# Side-chain replacements in a minibinder against a Desulfosporinus nucleotidyltransferase

The starting design was a helical minibinder of 88 residues that laid its second and third helices against a putative nucleotidyltransferase from Desulfosporinus.

Target sequence: MHTPTTINIIVALLANKAKEIASDKLVKVILYGSYARGDYEEWSDIDVMVLVNGDDQTTKLFEQELWKYCNDLELNYDVVLSVIVKDYNHFQNWKNVLPFYANVQNEGVVVNA

Starting binder: MSLEEEALRRLEEVYEEFGVESPLEIRIYRMLESFVKKLVHLKAYGHDADDAESLYRQRVFRYGGLSEFARRLLEVVGEFLERLFANQ

In silico complex, binder last:
């Protein structure tokens, strides 16, 4: 079980890497799920959504590159990361329609890179 | 038996077959048990199969080469994922 301070460090490192990979296409990084709500358990993953300006092919390439870095973080900090990369306009268009995106919007914590 | 209950039982069968005692392998088992429950939640929230598959592949990327035990567990989860989203 990790402290809130440790989780914030891990997510900040991930956000910095997302900025390195996506550069000016990065819009925001959002921590959501049980760690954002504060009801996480020992085996809970850390849920992160990365919003970029990009089509499906671009978001998948960014996602795969982020997974390489996530593997290093997971090893070094003994955590489980679940990272989804989505197009920002798609998220904005659907956040009031799709329950998942509504939850990310409502409970999510924006992470500064 | 629900798809979720079947998947959890199959994970337990792999755990029993291998008789693992290492802390790392036990953590992988517990994490994948939790991930099965997460997949049910993602389906219920209207995620498409693509989101669920991305999260599964992330776990394959991290754990799939660590041991035969981890590979077997991931096989169970992958089959469950396919069945869970079969009507997509």
């Amino acid at each position: 079980m990790h402290t809130p301070t440790t989780i914030n460090i891990i997510v900040a490192l991930l956000a910095n890497k997302a900025k390195e990979i996506a550069s000016d296409k990065l819009v925001k990084v959002i921590l959501y799920g049980s760690y954002a709500r504060g009801d996480y358990e020992e085996w809970s993953d850390i849920d992160v959504m990365v919003l970029v300006n990009g089509d499906d092919q671009t978001t998948k390439l960014f996602e795969q590159e982020l997974w390489k870095y996530c593997n290093d973080l997971e090893l070094n900090y003994d955590v489980v990361l679940s990272v989804i990369v989505k197009d920002y306009n798609h998220f904005q268009n659907w956040k009031n329609v799709l329950p998942f995106y509504a939850n990310v919007q409502n409970e999510g914590v924006v992470v500064n890179a | 038996m629900s798809l979720e209950e079947e998947a959890l039982r199959r994970l337990e069968e792999v755990y029993e077959e291998f008789g693992v005692e290492s802390p790392l392998e036990i953590r992988i088992y517990r994490m994948l048990e939790s991930f099965v429950k997460k997949l049910v939640h993602l389906k219920a929230y209207g995620h498409d199969a693509d989101d669920a598959e991305s999260l599964y592949r992330q776990r394959v990327f991290r754990y799939g080469g660590l041991s035969e035990f981890a590979r077997r567990l991931l096989e169970v989860v992958g089959e469950f994922l396919e069945r869970l989203f079969a009507n997509q």

Every structure and every statement about binding here is a prediction from a computed model of the interface, not a measurement.

Along binder helix 2, R27 and R30 rested on target W43, M31 met target V80, and K38 paired with target D45 and D47. Binder Y45 and H47 lay against target P99 and F100, respectively. Helix 3 crossed the target strand bearing S82, I84 and K86, and gathered its own R57, Q58 and F61 around W67 of a target helix.

Each variant was made from the running best, initially this design, and compared with it. Residues belong to the binder unless identified as the target's.

## R30H

R30, on helix 2, leaned against the indole ring of target W43. With histidine in its place, the modelled interface deteriorated. H30 still touched the tryptophan, as M31 now did, and R62 gained a hydrogen bond to the backbone of target L81. These contacts did not explain the decline, and the replacement was dropped.

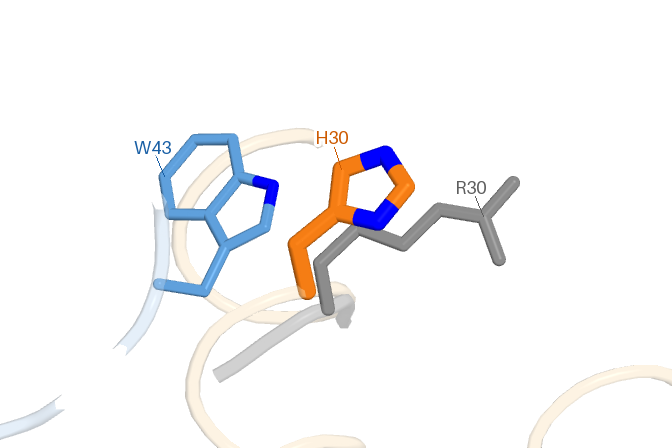
R30H beside target W43, with the old side chain in gray, the new one in orange and the target in blue. Here and below, any dashes link polar atoms that lie close in one sampled model; the text follows the consensus of the predictions, so the two can differ.

## R27L and S34N

On helix 2, R27 lay on target W43 and formed a salt bridge with target D78, while S34 only grazed the tryptophan. Replacing them with leucine and asparagine was expected to reduce affinity, so the starting design stayed. The variant could not be placed reliably on the target, which left no new contacts to interpret and no way to apportion the loss.

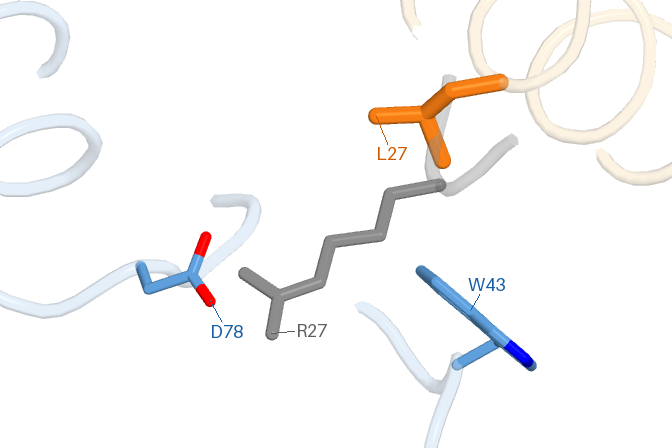
R27L with target W43 and D78.

## S34N and R57Q

The same replacement of S34, at the edge of target W43, was next combined with glutamine for R57, which lay against target W67 from helix 3. The modelled interface improved, and this variant became the running best. N34 packed against target W43 and hydrogen-bonded to its backbone, while Q57 preserved the contact with target W67. Asparagine's longer reach plausibly helped, although neither replacement was tested alone.

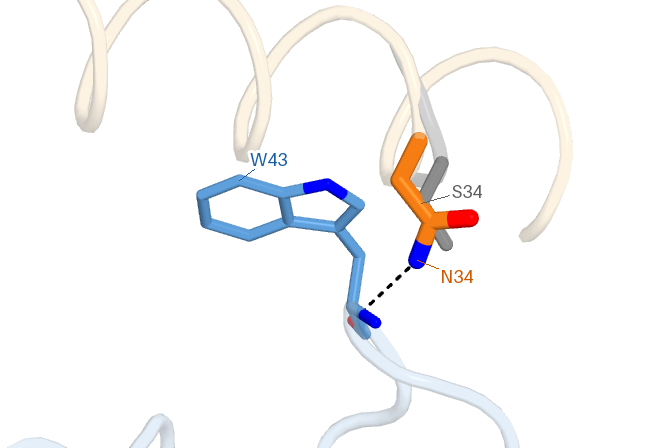
S34N next to target W43.

## E16D and R30W

E16, on helix 1, had no lasting contact with the target, whereas R30 touched target W43. With aspartate and tryptophan at these positions, the modelled interface deteriorated sharply, and both were discarded. No dependable binding arrangement emerged. A bulky ring may have been hard to accommodate beside target W43, but aspartate, a poorer helix former than glutamate, could also have contributed.

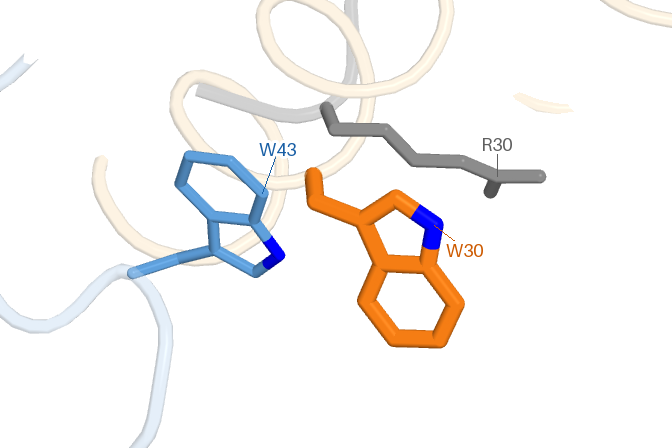
R30W alongside target W43.

## H47A

H47 sat in the loop between helices 2 and 3, against target F100. Trimming it to alanine was expected to enhance affinity, and the replacement was carried forward. A47 still touched target F100, and binder D51 now packed against that ring too. A small nonpolar group probably suited the phenyl ring better than a polar imidazole and left room for the start of helix 3 to approach.

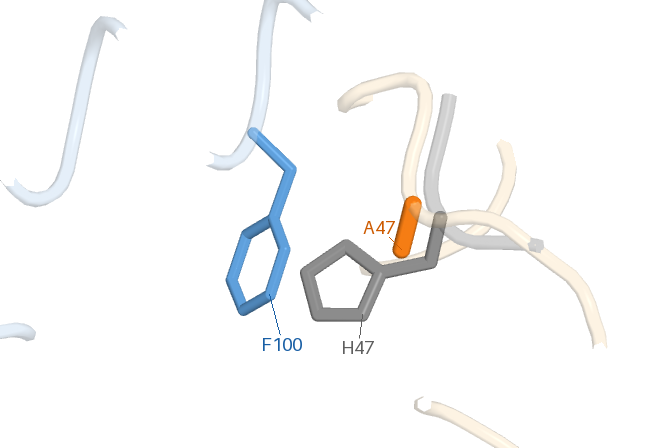
H47A with target F100.

## R27Y and L55P

Tyrosine replaced R27, the salt-bridge partner of target D78, and proline replaced L55, which rested on target S82 and I84 from helix 3. The pair was expected to reduce affinity greatly and was not kept. The model gave no trustworthy placement. Proline lacks the amide hydrogen needed within a helix, so distortion of helix 3 was a likely cause, though the tyrosine's share remained unknown.

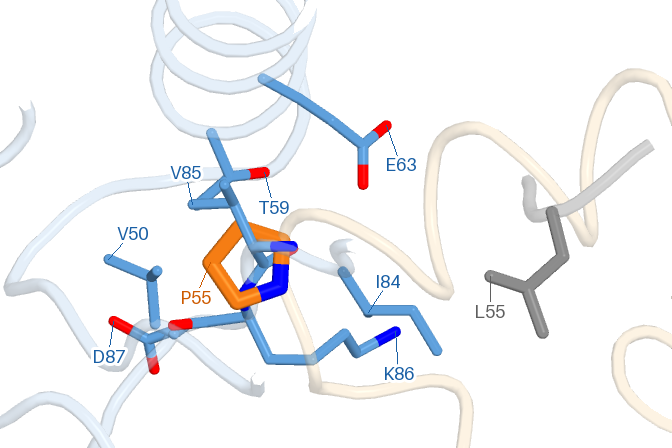
L55P, with the variant laid onto the earlier design's pose, among target V50, T59, E63, I84, V85, K86 and D87.

## R59F

From helix 3, R59 made a salt bridge with target D45 and a hydrogen bond with target S82. The modelled interface deteriorated when phenylalanine took its place, so arginine stayed. F59 packed against target V80, and R27 gained a hydrogen bond to the backbone of target D78. These additions apparently could not repay the loss of a charged group matched to polar partners.

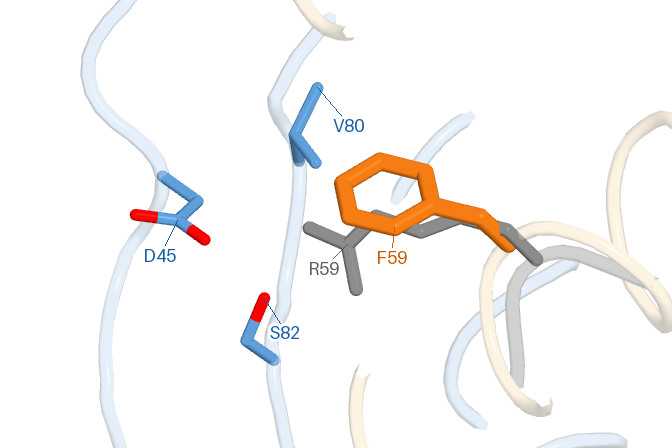
R59F with target D45, V80 and S82.

## L55I

L55, lying across target S82 and I84, was exchanged for its isomer isoleucine. Expected affinity was essentially unchanged, and leucine was retained. I55 touched only target I84. Elsewhere, Y45 gained contact with target F100 and hydrogen bonds to target N103 and E107, while L42 lost its contact with target F100. The gains and losses may have cancelled.

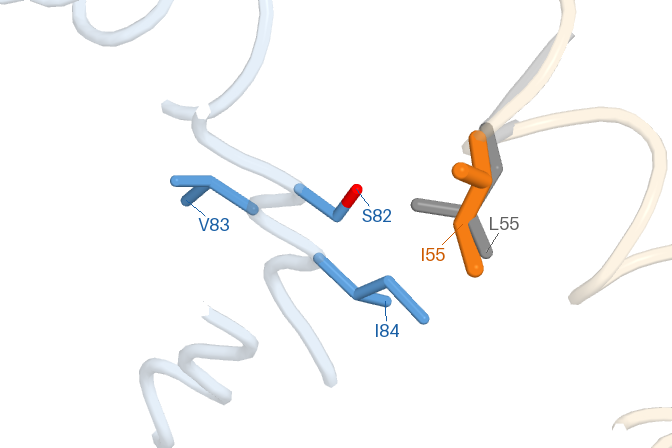
L55I beside target S82, V83 and I84.

## R30M

In the running best, R30 no longer held a persistent contact with the target. Methionine here left the modelled interface about as it was and was not adopted. M30 found no stable partner either; D51 picked up target Y101, and Y45 ceased packing against target N103. The charge at position 30 seemed dispensable in this design.

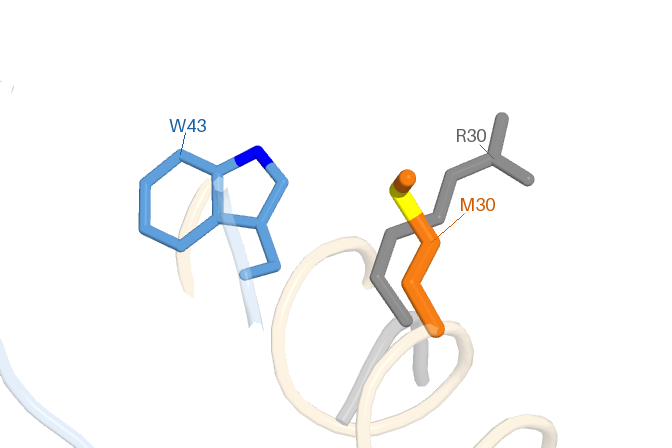
R30M and target W43.

## R30K

Lysine at the same loosely engaged position preserved the positive charge of R30. It made no appreciable difference to predicted affinity, and the running best stood. K30 did reach target W43, which suggested that touching the tryptophan from this position was worth little.

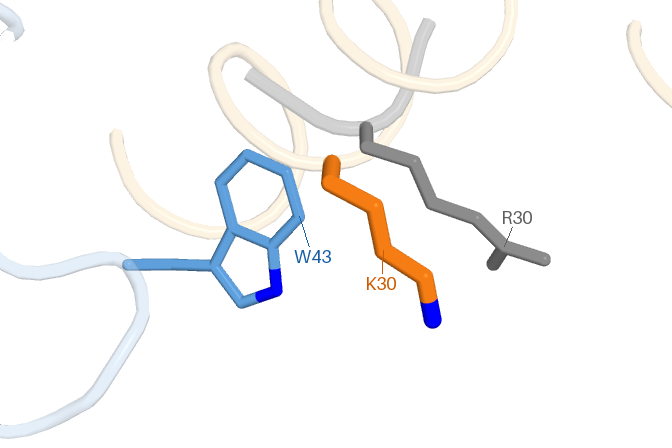
R30K near target W43.

## R27Q

R27, still paired with target D78, was changed to neutral glutamine. The modelled interface held level, and arginine remained. Q27 gave up the salt bridge and settled against target W43. Either the new packing compensated, or the ion pair had contributed little, as often happens where water competes for both charges.

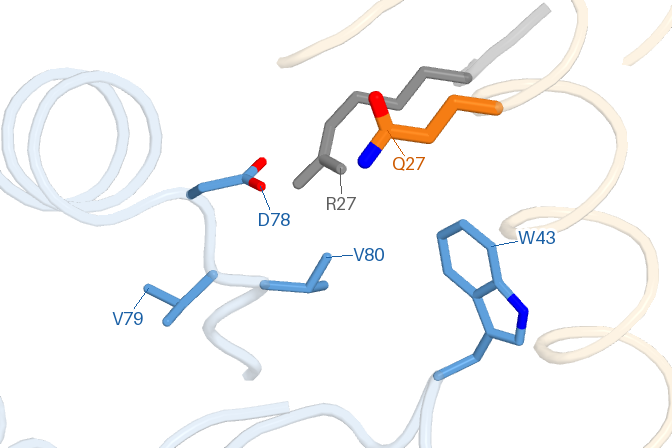
R27Q with target W43, D78, V79 and V80.

## Q58S and R62L

On helix 3, Q58 lay against target W67 and hydrogen-bonded to the backbone of target L81 and V83. R62 touched target N71 and formed a salt bridge with target E74. Serine and leucine at these positions were expected to reduce affinity and were set aside. S58 still met target W67 and L62 met target N71, but the backbone bonds and salt bridge were gone. The shorter side chains probably cost more than a new hydrogen bond from Y63 to target E74 returned, although their effects could not be separated.

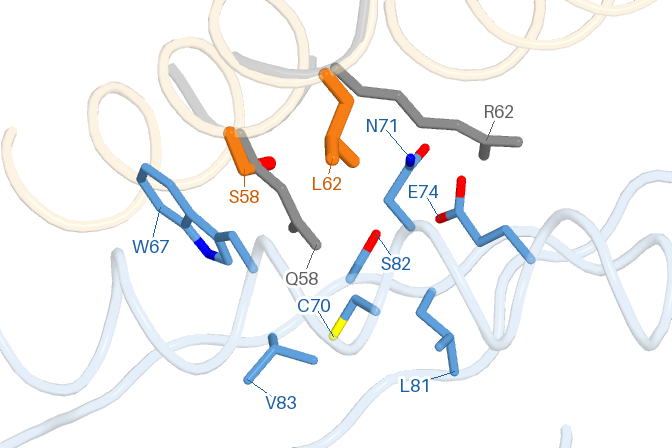
R62L and Q58S among target W67, C70, N71, E74, L81, S82 and V83.

## D51E

Near the start of helix 3, D51 touched target I84 and F100, paired with target K86 and hydrogen-bonded to target Y101. Lengthening it to glutamate improved the modelled interface, giving a new running best. E51 lost the hydrogen bond but kept the salt bridge and packing, and now also lay along target K86. Y45 gained contacts with target Y32 and F100 and bonded through its backbone to target N103, while L42 left target F100. The extra methylene may have let the charges stay paired while the end of helix 2 seated itself better.

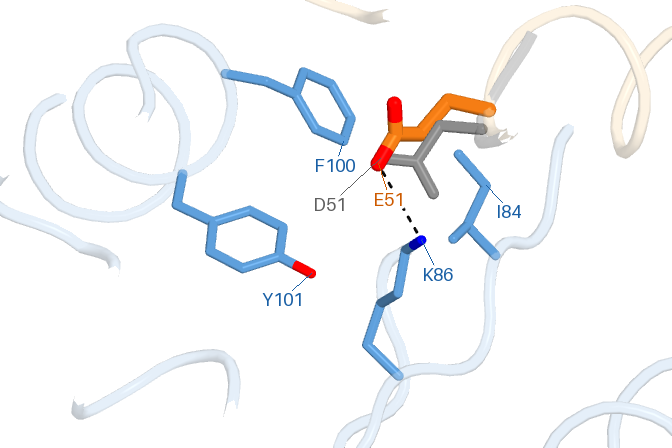
D51E with target I84, K86, F100 and Y101.

## F61Q

The ring of F61, on helix 3, rested against target W67, K68 and N71. Its replacement by glutamine was expected to reduce affinity severely and was rejected. Q61 made no lasting contact, and the binder adopted a different pose. A broad aromatic face against the tryptophan and the lysine's hydrocarbon stem probably served as an anchor that a flexible amide could not supply.

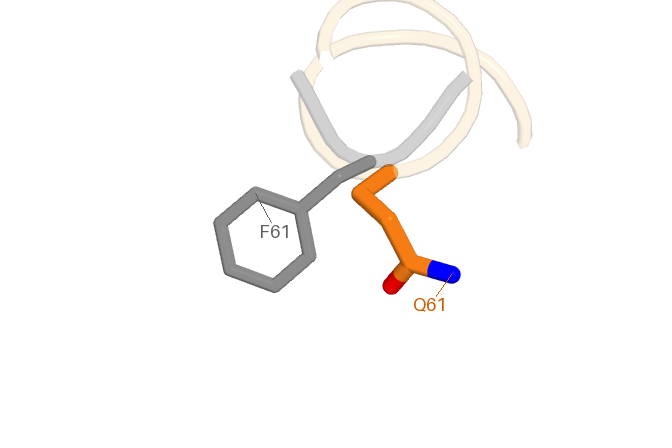
F61Q, with the old binder laid onto the new pose and no target residue close enough to draw.

## F61Q and L66V

Glutamine again replaced F61 at target W67, K68 and N71, now together with valine for L66, a helix 3 residue without a regular target partner. The modelled interface deteriorated markedly, leaving the running best in place. Neither new side chain engaged the target consistently, and the pose changed. Since F61Q alone had done much the same, losing the ring was probably explanation enough.

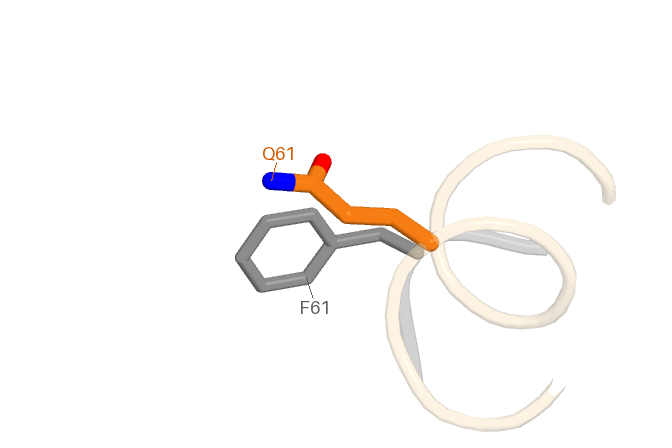
F61Q in the double variant, with the old binder laid onto the new pose and no target residue within drawing range.

## K38V

K38 extended from helix 2 to form salt bridges with target D45 and D47. With valine there, the modelled interface deteriorated greatly, and lysine was kept. V38 only brushed target D45. Although L42 and Y45 gained interactions with target F100, Y45 lost a hydrogen bond to the backbone of target N103, and E51 came off target I84. The neighbouring target carboxylates most likely needed a long, positive side chain to offset their charge.

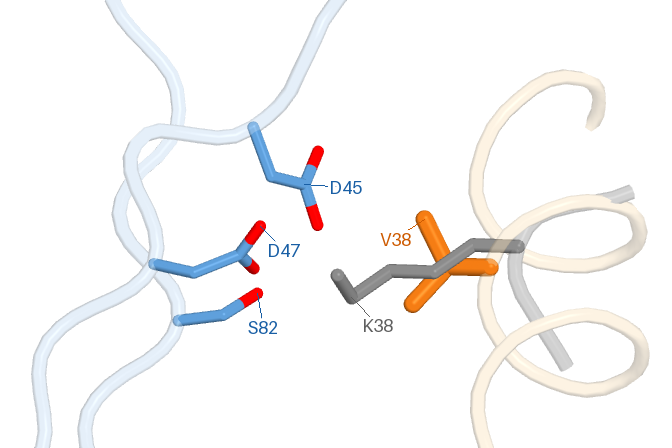
K38V with target D45, D47 and S82.

## Q58W and R59Y

Q58 touched target W67 and bonded to the backbone of target L81 and V83, while R59 engaged target D45 and S82. Introducing tryptophan and tyrosine was expected to reduce affinity by a wide margin, and neither was carried forward. The binder's position became too uncertain to assign contacts. The rings may have crowded the target strand while removing polar links, but neither could be blamed individually.

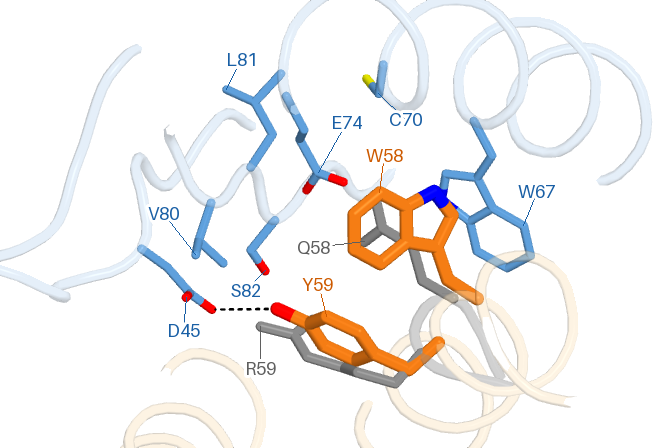
Q58W and R59Y amid target D45, W67, C70, E74, V80, L81 and S82.

## D48S

D48, in the loop before helix 3, had no consistent target partner. Serine left expected affinity much the same, so aspartate stayed. S48 was similarly unengaged. Y45 traded its contact with target Y32 and hydrogen bonds to target N103 for a backbone bond with target F100, and E51 bonded to target Y101. This region seemed to allow alternative arrangements of similar quality.

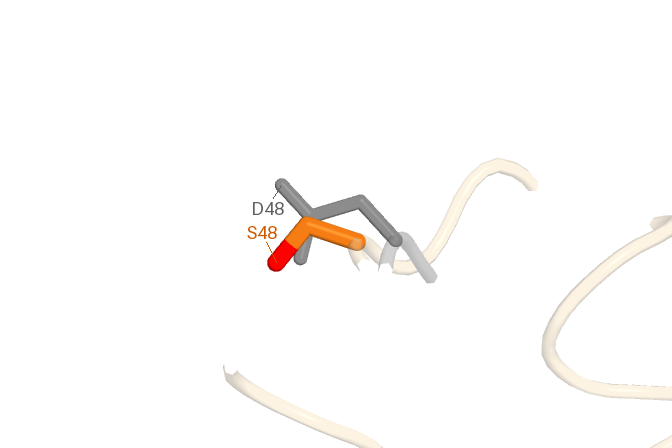
D48S, with no target residue near enough to be drawn.

## The final design: S34N, H47A, D51E and R57Q

The best design overall carried these four replacements. Its interface was modelled with confidence, and together they were expected to enhance affinity greatly over the start.

Final binder: MSLEEEALRRLEEVYEEFGVESPLEIRIYRMLENFVKKLVHLKAYGADADEAESLYQQRVFRYGGLSEFARRLLEVVGEFLERLFANQ

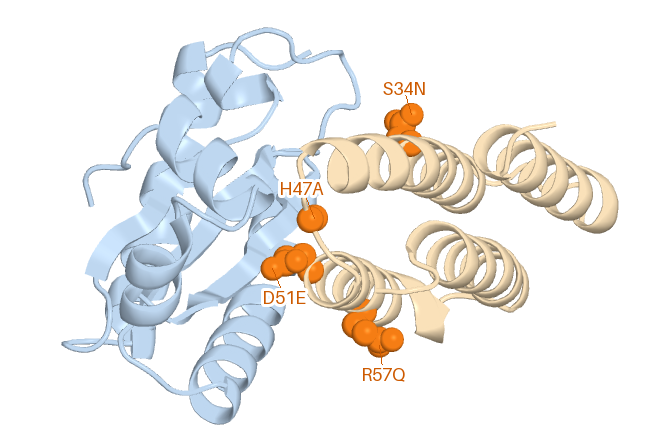
The final complex, with the target in pale blue, the binder in pale orange and the side chains that differ from the start as orange spheres.

## What this target wants from a binder

The predictions most clearly favored an aromatic ring at binder position 61, against target W67, K68 and N71, and a long positive side chain at 38, facing target D45 and D47. They also favored arginine at 59 for target D45 and S82. Q58 and R62, supported as a pair, supplied polar links to the target's strand backbone and E74.

Near target F100 and K86, the models preferred a small alanine at 47 and the longer acid, glutamate, at 51. N34 and Q57 were favored in combination, beside target W43 and W67. Position 55 accepted leucine or isoleucine against target I84, and there was latitude for glutamine at 27, methionine or lysine at 30, and serine at 48.

The predictions argued against removing the ring at 61 or the charge at 38 or 59, and against histidine at 30. Less certainly, because they appeared only in paired replacements, proline at 55, tryptophan at 30 or 58, and leucine or tyrosine at 27 were also disfavored.